A binder for this tetratricopeptide repeat-containing protein from Sphingobacteriaceae faces a mixed surface. The site lies mostly on helices, where aromatic and aliphatic side chains sit among lysines, arginine and glutamates. The problem is to cover the greasy patches without stranding the charges beside them.

Target sequence: MIIFEGSRVDKFKYCNMSNRIEELTVFLQESPKDPFLKYALTMEYRKMGDVVKTRAGFEELVRDHADYVGTYYHYAKFLEEQQEKEEALLIYQKGMEIAQQKRNRHAYGELLGAYNLALGVSEDDDWDD

The starting design, a 63-residue minibinder: NRLRALAEMIEKFEPRAPSSMRKYLKALESEVREAEESGNDDDDDDVVEDFFEIFLDLMEFAQ

This is the structural model for those sequences.
């Protein structure tokens, strides 16, 4: 159970997340191999703070949809939040490999920037060359 | 009305999205419009920002 110290807005956010999760669960039953629906559901659990379901969702995405680029940035950020920095760095690197294979410069740049920040290096090195 | 503007932004994006993404975006749009119609939300800035963040987080790498 999550203890809320915030306003009624925090409770409103939580109720809306439950509605979206229910809808995504139904959609996923209709299309169980859809990477976007699994990604969206995982992101909803992350916003809810459900660490167990978030981790399971990202692990499934990496296992079953390894080429779904959106996974890697958010999974690595989640791992940093869980104080698993070494694993987060590995996930960033894997994401950069996938983004490179798909020639997705936007995803590559975002992953590289986040990777460097996690290492403690400056982000301005990312583009100055 | 910022909730209405967000709902219209989502609606405008829907035809460009793949089928499963479009299905979810329609559900999200419906929730935003329900929040608009409710009108009981005294802190609309936080609600608008929360829905906008959800939309942006999902779409940033979906393209």
């Amino acid at each position: 159970m999550i203890i809320f110290e915030g306003s009624r807005v925090d409770k409103f956010k939580y109720c809306n997340m439950s509605n979206r999760i229910e809808e995504l669960t139904v959609f996923l039953q209709e299309s169980p191999k859809d990477p976007f629906l699994k990604y969206a559901l995982t992101m909803e659990y992350r916003k809810m703070g459900d660490v167990v379901k978030t981790r399971a969702g990202f692990e499934e995405l990496v296992r079953d949809h390894a080429d779904y680029v959106g996974t890697y940035y958010h999974y690595a950020k989640f791992l940093e939040e869980q104080q698993e920095k070494e694993e987060a760095l590995l996930i960033y690197q894997k994401g950069m490999e996938i983004a490179q294979q798909k020639r997705n410069r936007h995803a590559y740049g975002e992953l590289l920037g986040a990777y460097n920040l996690a290492l403690g290096v400056s982000e301005d090195d990312d583009w100055d060359d | 009305n910022r909730l209405r503007a967000l709902a219209e932004m989502i609606e405008k994006f829907e035809p460009r999205a793949p089928s499963s993404m479009r299905k979810y975006l329609k559900a999200l749009e419906s929730e935003v419009r329900e929040a608009e119609e409710s009108g009981n939300d005294d802190d609309d800035d936080d609600v608008v920002e929360d829905f906008f963040e959800i939309f942006l987080d999902l779409m940033e790498f979906a393209q």

All structures and binding effects here are computed, not measured. Each variant is built on the best design so far, the incumbent, and compared with it.

## Variant 1: D46N and M59Q

Both changes fall in the binder's third helix, where D46 rests against target V9 and M59 has no steady partner. There is reason to expect that the pair makes binding weaker. No reliable pose emerges, so neither change can be singled out, and both are dropped.

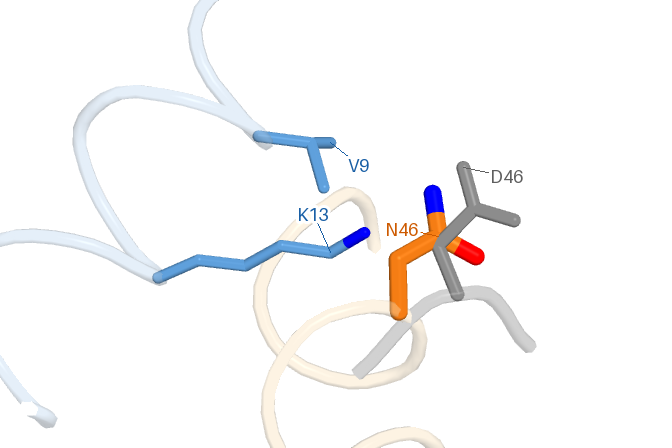
D46N on the incumbent's pose near target V9 and K13, with the old side chain gray, the new one orange and target residues blue. These views use one predicted model apiece and draw its polar contacts as dashes; the text goes by what most predictions agree on, which may be fewer bonds.

## Variant 2: S38R

Binder S38, in the second helix, makes no consistent contact with the target. Putting arginine here should make binding weaker. The complex is modelled without confidence, and the contacts offer no explanation. Serine stays.

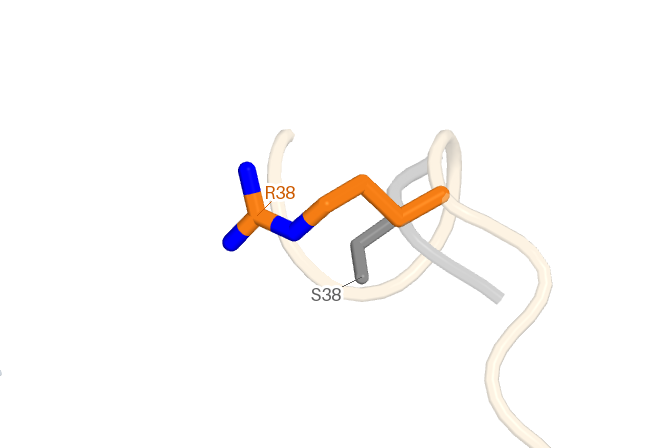
S38R on the incumbent's pose, with no target residue close enough to draw.

## Variant 3: S20V

In the second helix, binder S20 hydrogen-bonds to target D34 and leans on target L37. S20V weakens predicted binding and leaves the pose uncertain. Valine has no hydroxyl to offer the aspartate, a plausible reason, and serine is kept.

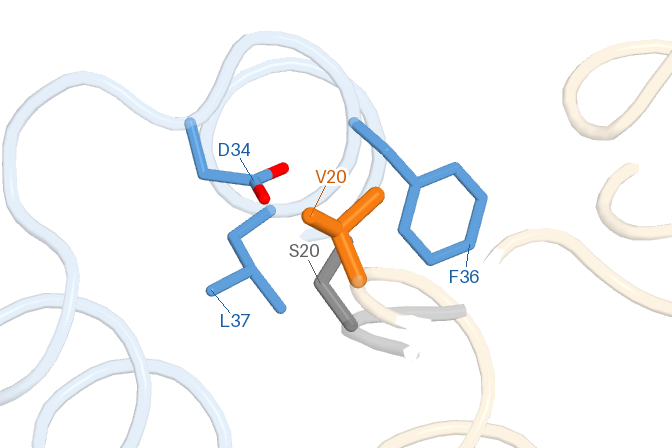
S20V on the incumbent's pose beside target D34, F36 and L37.

## Variant 4: M21L and F61H

Binder M21 touches target F36, while binder F61 nestles among target G70, Y73, H74, A107 and E110. Together the changes are expected to make binding weaker, and no dependable pose appears. Polar histidine may fill that pocket poorly, but M21L could also be responsible. Neither is kept.

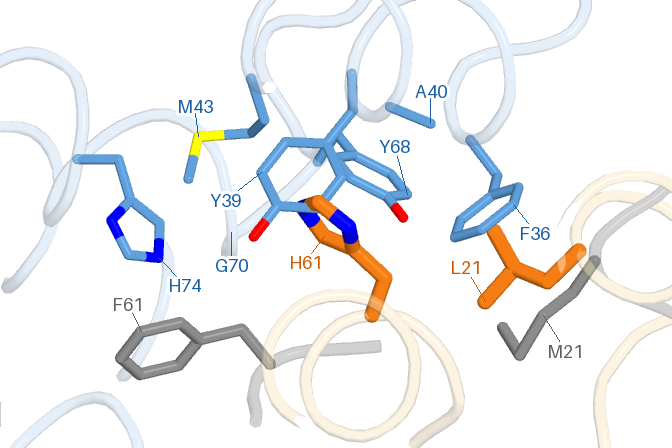
F61H and M21L on the incumbent's pose, with target residues including F36, Y39, G70 and H74.

## Variant 5: D43E, V47Q and I54L

Binder D43 sits in a loop without a regular partner. In the third helix, V47 contacts target F12 and I54 contacts target K47. Adding these three changes should make binding tighter.

Binder Q47 now lies against target K13, L54 grazes target R20, M43 and E44, and E43 remains free. Binder L28 also picks up target R20. The helices may be settling into a better fit, though no single change can take the credit. This becomes the incumbent.

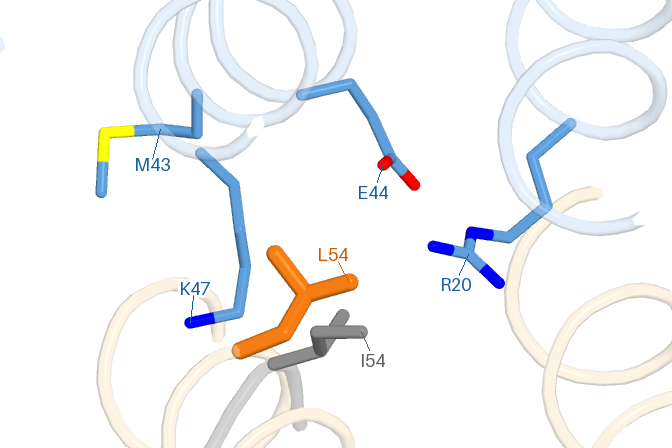
I54L among target R20, M43, E44 and K47.

## Variant 6: E53W and F61Y

Binder E53 forms a salt bridge with target K47, and binder F61 fills its pocket, which now includes target H106. The pair greatly weakens predicted binding, with no trustworthy pose. Tryptophan removes a charge pair and tyrosine adds a hydroxyl in close quarters, so either could be costly. Both are discarded.

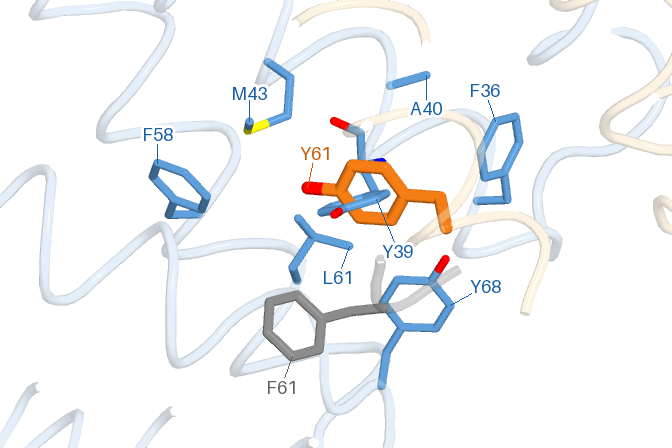
F61Y on the incumbent's pose, with target residues including F36, Y39, M43 and Y68.

## Variant 7: S38V

Binder S38 still has no steady partner. There is reason to expect that S38V makes binding neither stronger nor weaker. Valine finds no lasting contact either, so the position seems to tolerate a small side chain without rewarding it. The incumbent stands.

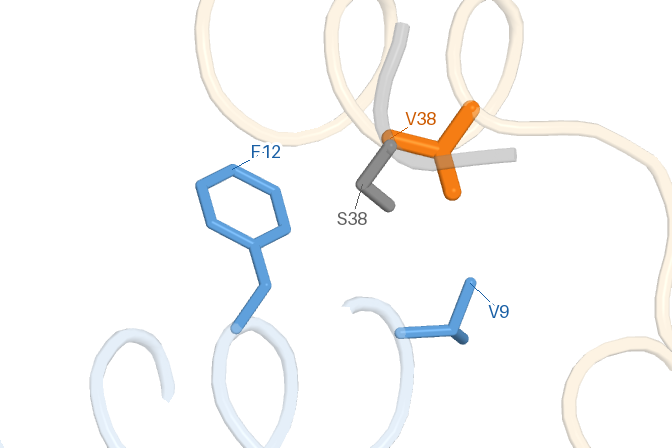
S38V with target V9 and F12.

## Variant 8: A27V

Binder A27, in the second helix, only brushes target E23. Changing it to valine should make binding tighter.

V27 reaches target R20, E23 and F27, so its two extra methyl groups probably fill space between an aromatic ring and the carbon stems of two charged side chains. Binder D50 also gains contact with target K13, and binder E31 no longer sits close to the like charge of target E23. The change is carried forward.

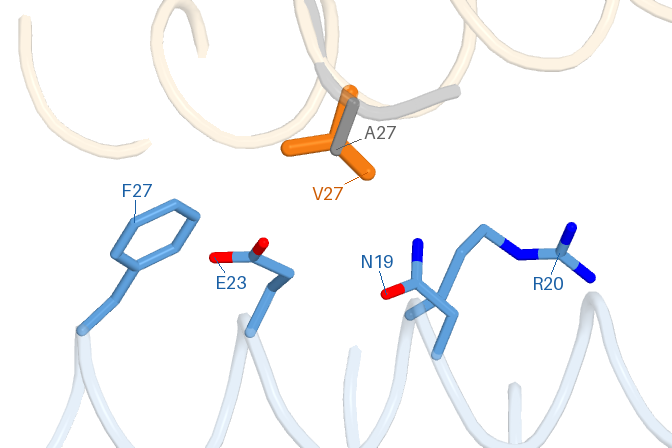
A27V among target N19, R20, E23 and F27.

## Variant 9: E60R

Binder E60, late in the third helix, touches and hydrogen-bonds to target H106 but sits near the negative target E110. E60R has essentially no effect on predicted binding.

Arginine forms a salt bridge with target E110 and a backbone hydrogen bond with H106, but packing against H106 goes, as does binder D50's contact with target K13. Gains and losses may cancel. Glutamate stays.

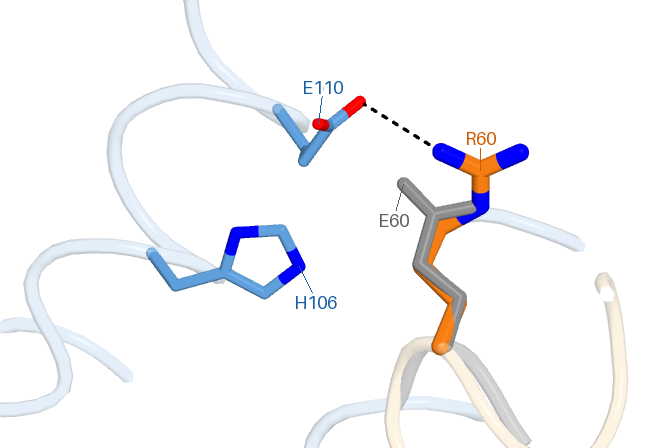
E60R beside target H106 and E110.

## Variant 10: K23L and L58T

Binder K23 lies across target F27 and pairs with target E30, while binder L58 contacts target Y39, A40 and M43. The two changes are expected to make binding much weaker, and the pose becomes unreliable. One removes a salt bridge and the other shrinks a hydrophobic side chain, but this variant cannot separate their effects. Neither is adopted.

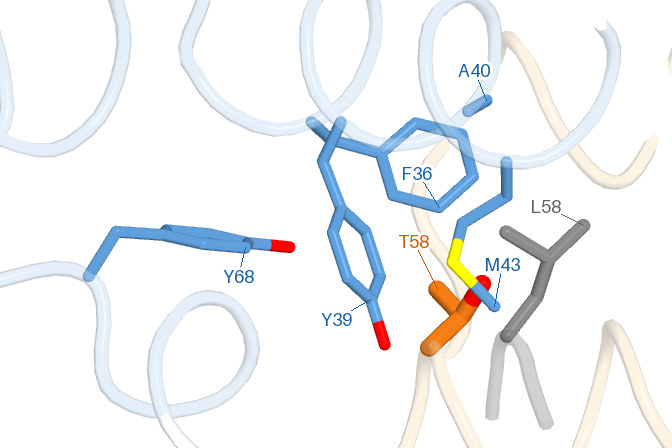
L58T on the incumbent's pose near target F36, Y39, A40, M43 and Y68.

## Variant 11: Y24S

Binder Y24, in the second helix, touches target R20, L24 and F36 and hydrogen-bonds to target E44. Y24S should make binding far weaker, and it yields no credible pose. Serine is probably too short to replace either the ring's packing or its hydroxyl's reach. Tyrosine remains.

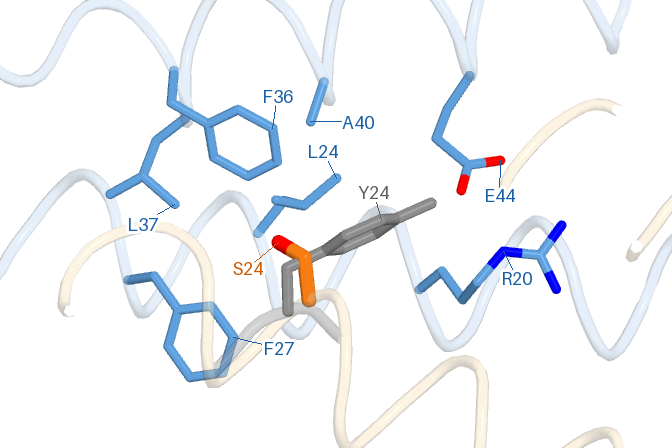
Y24S on the incumbent's pose, with target residues including R20, L24, F36 and E44.

## Variant 12: A35L and F51L

Binder A35 skims target F12, and binder F51 skims target N16 and R20. The pair improves predicted binding.

The new contacts do little to explain why: L35 has no steady partner and L51 only grazes target R20. Binder L54 gains a firmer contact with target M43, while binder L28 loses target R20 and binder E31 loses a hydrogen bond to target N19. Repacking within the binder is one possibility. Both changes join the incumbent.

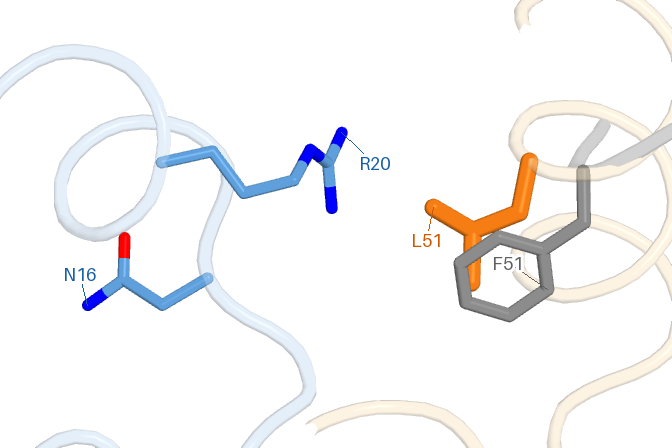
F51L near target N16 and R20.

## Variant 13: K23A and D42P

Binder K23 still contacts target F27 and E30, and binder D42 is a loop residue with no stable contact. There is reason to expect that these changes leave binding about the same.

A23 keeps touching target F27 without the salt bridge, and P42 stays out of contact. The bridge thus looks dispensable, unless proline compensates, and its loss alone seems unlikely to explain variant 10. The incumbent is unchanged.

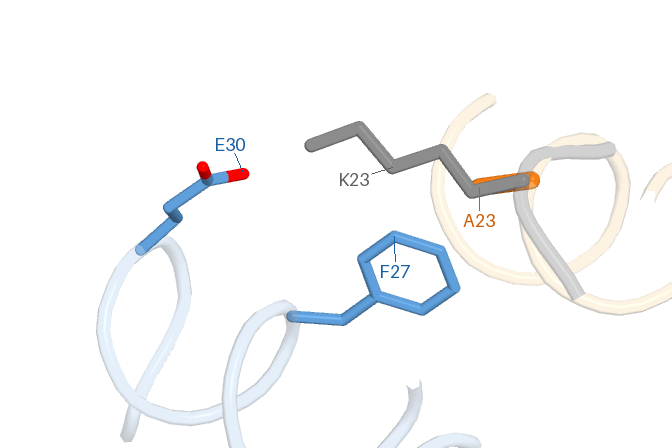
K23A beside target F27 and E30.

## Variant 14: E34F and L58T

Binder E34, in the second helix, makes only glancing contact with target F12. Binder L58 rests on target Y39, A40 and M43. Adding both changes should make binding tighter.

F34 now sits against target F12, an attractive aromatic pairing. T58 keeps contact with target Y39 and adds a backbone hydrogen bond to it, while binder Y24 gains target A40. The credit cannot be divided, but threonine is evidently acceptable here. That casts suspicion on K23L in variant 10, although the surrounding binder has since changed. Both changes are kept.

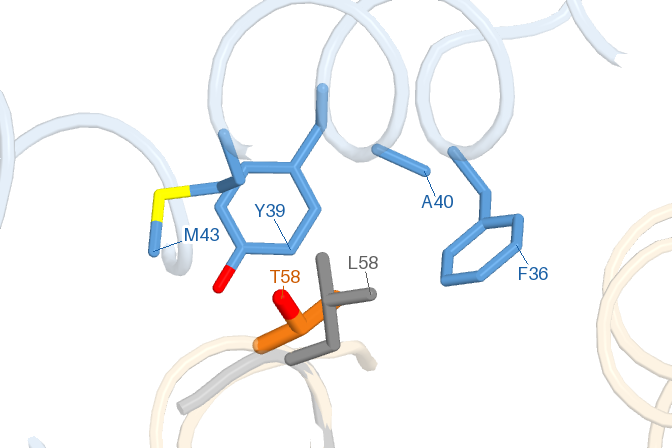
L58T with target F36, Y39, A40 and M43.

## Variant 15: E31L

Binder E31, in the second helix, contacts target N16 and R20 and forms a salt bridge with the arginine. E31L sharply weakens predicted binding, and no convincing pose is found. Leucine likely leaves these polar groups covered but without a partner. Glutamate is retained.

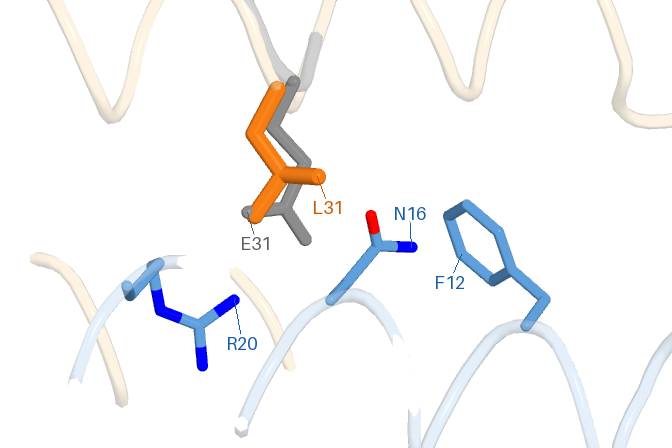
E31L on the incumbent's pose near target F12, N16 and R20.

## Variant 16: M21E and D44V

Binder M21 lies against target F36, and loop residue D44 of the binder has no consistent contact. The pair is expected to make binding weaker.

E21 still touches target F36, V44 finds no partner, and binder T58 gains target A40. A carboxylate may suit the aromatic ring less than methionine does, though the loop change could also matter. Both are set aside.

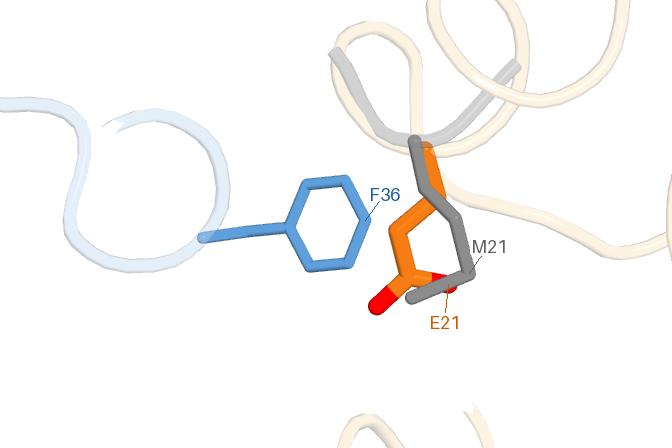
M21E against target F36.

## Variant 17: E31S and E60R

Binder E31 holds its salt bridge to target R20, and binder E60 its hydrogen bond to target H106. Making both changes should leave binding weaker.

S31 hydrogen-bonds to target N16 and R20, and R60 pairs with target E110. Nearby contacts shuffle, with binder D57 losing target H74 and binder T58 losing its hydrogen bond to target Y39. Since E60R alone was neutral in an earlier incumbent, the missing charge at binder position 31 is the likelier cause, consistent with E31L. Neither change is kept.

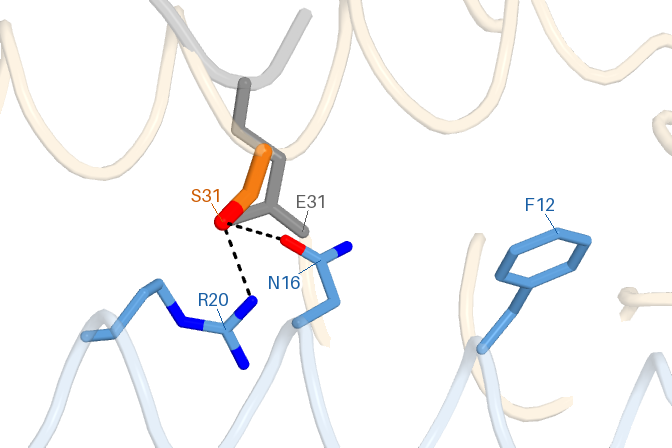
E31S near target F12, N16 and R20.

## Variant 18: P18S

Binder P18 lies in a loop and has no steady contact with the target. P18S has no appreciable effect on predicted binding. Serine makes no lasting contact either, suggesting that this loop position matters little to the interface. Proline stays.

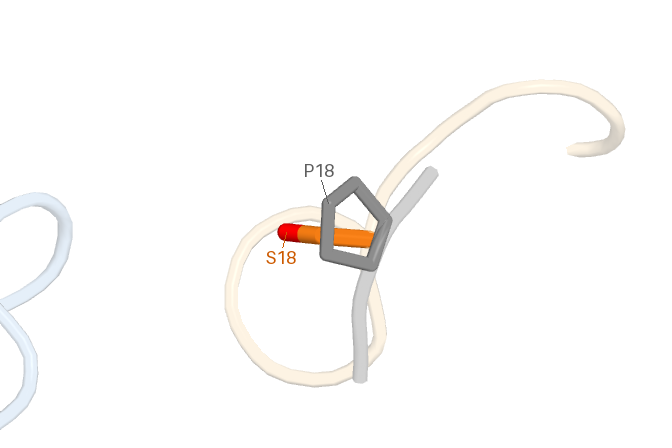
P18S, with no target residue within drawing range.

## What this target wants

The best design is variant 14, which carries A27V, E34F, A35L, D43E, V47Q, F51L, I54L and L58T. Its predicted binding is far better than the starting design's, and its interface is modelled with confidence.

Final sequence: NRLRALAEMIEKFEPRAPSSMRKYLKVLESEVRFLEESGNDDEDDDQVEDLFELFLDTMEFAQ

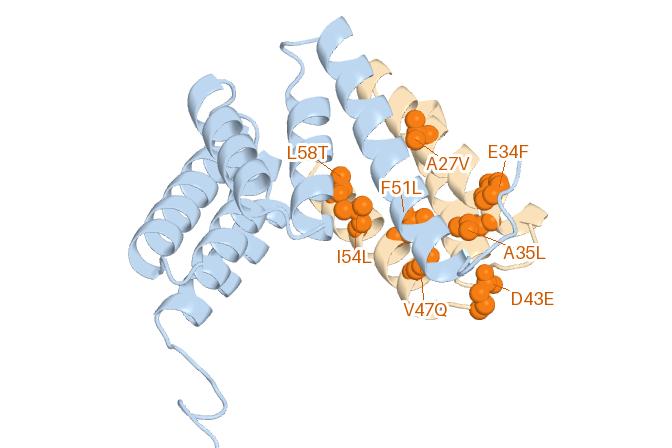
The final complex, with the target pale blue, the binder pale orange and side chains that differ from the start as orange spheres.

On the binder's second helix, the predictions favor a small hydrogen-bonding residue at 20 for target D34, tyrosine at 24 to span target L24, F36, A40 and E44, and valine at 27 against target R20, E23 and F27. Position 31 appears to need a negative charge for target R20. Methionine at 21 and phenylalanine at 34 cover target F36 and F12, though neither was tested alone.

On the third helix, the favored design places acidic residues at 50 and 53 by target K47, leucine at 54 against target M43, threonine at 58 against target Y39, and phenylalanine at 61 in the pocket around target Y73, H74 and H106. Support for these choices comes from modelled contacts and combined changes.

The predictions argue against shrinking binder Y24, making binder S20 or E31 hydrophobic, and placing arginine at binder position 38. More tentatively, they discourage polar rings at 61 and leucine at 23. Salt bridges should be judged individually: the one to target R20 looks important, while losing the one to target E30 or adding one to target E110 makes little predicted difference.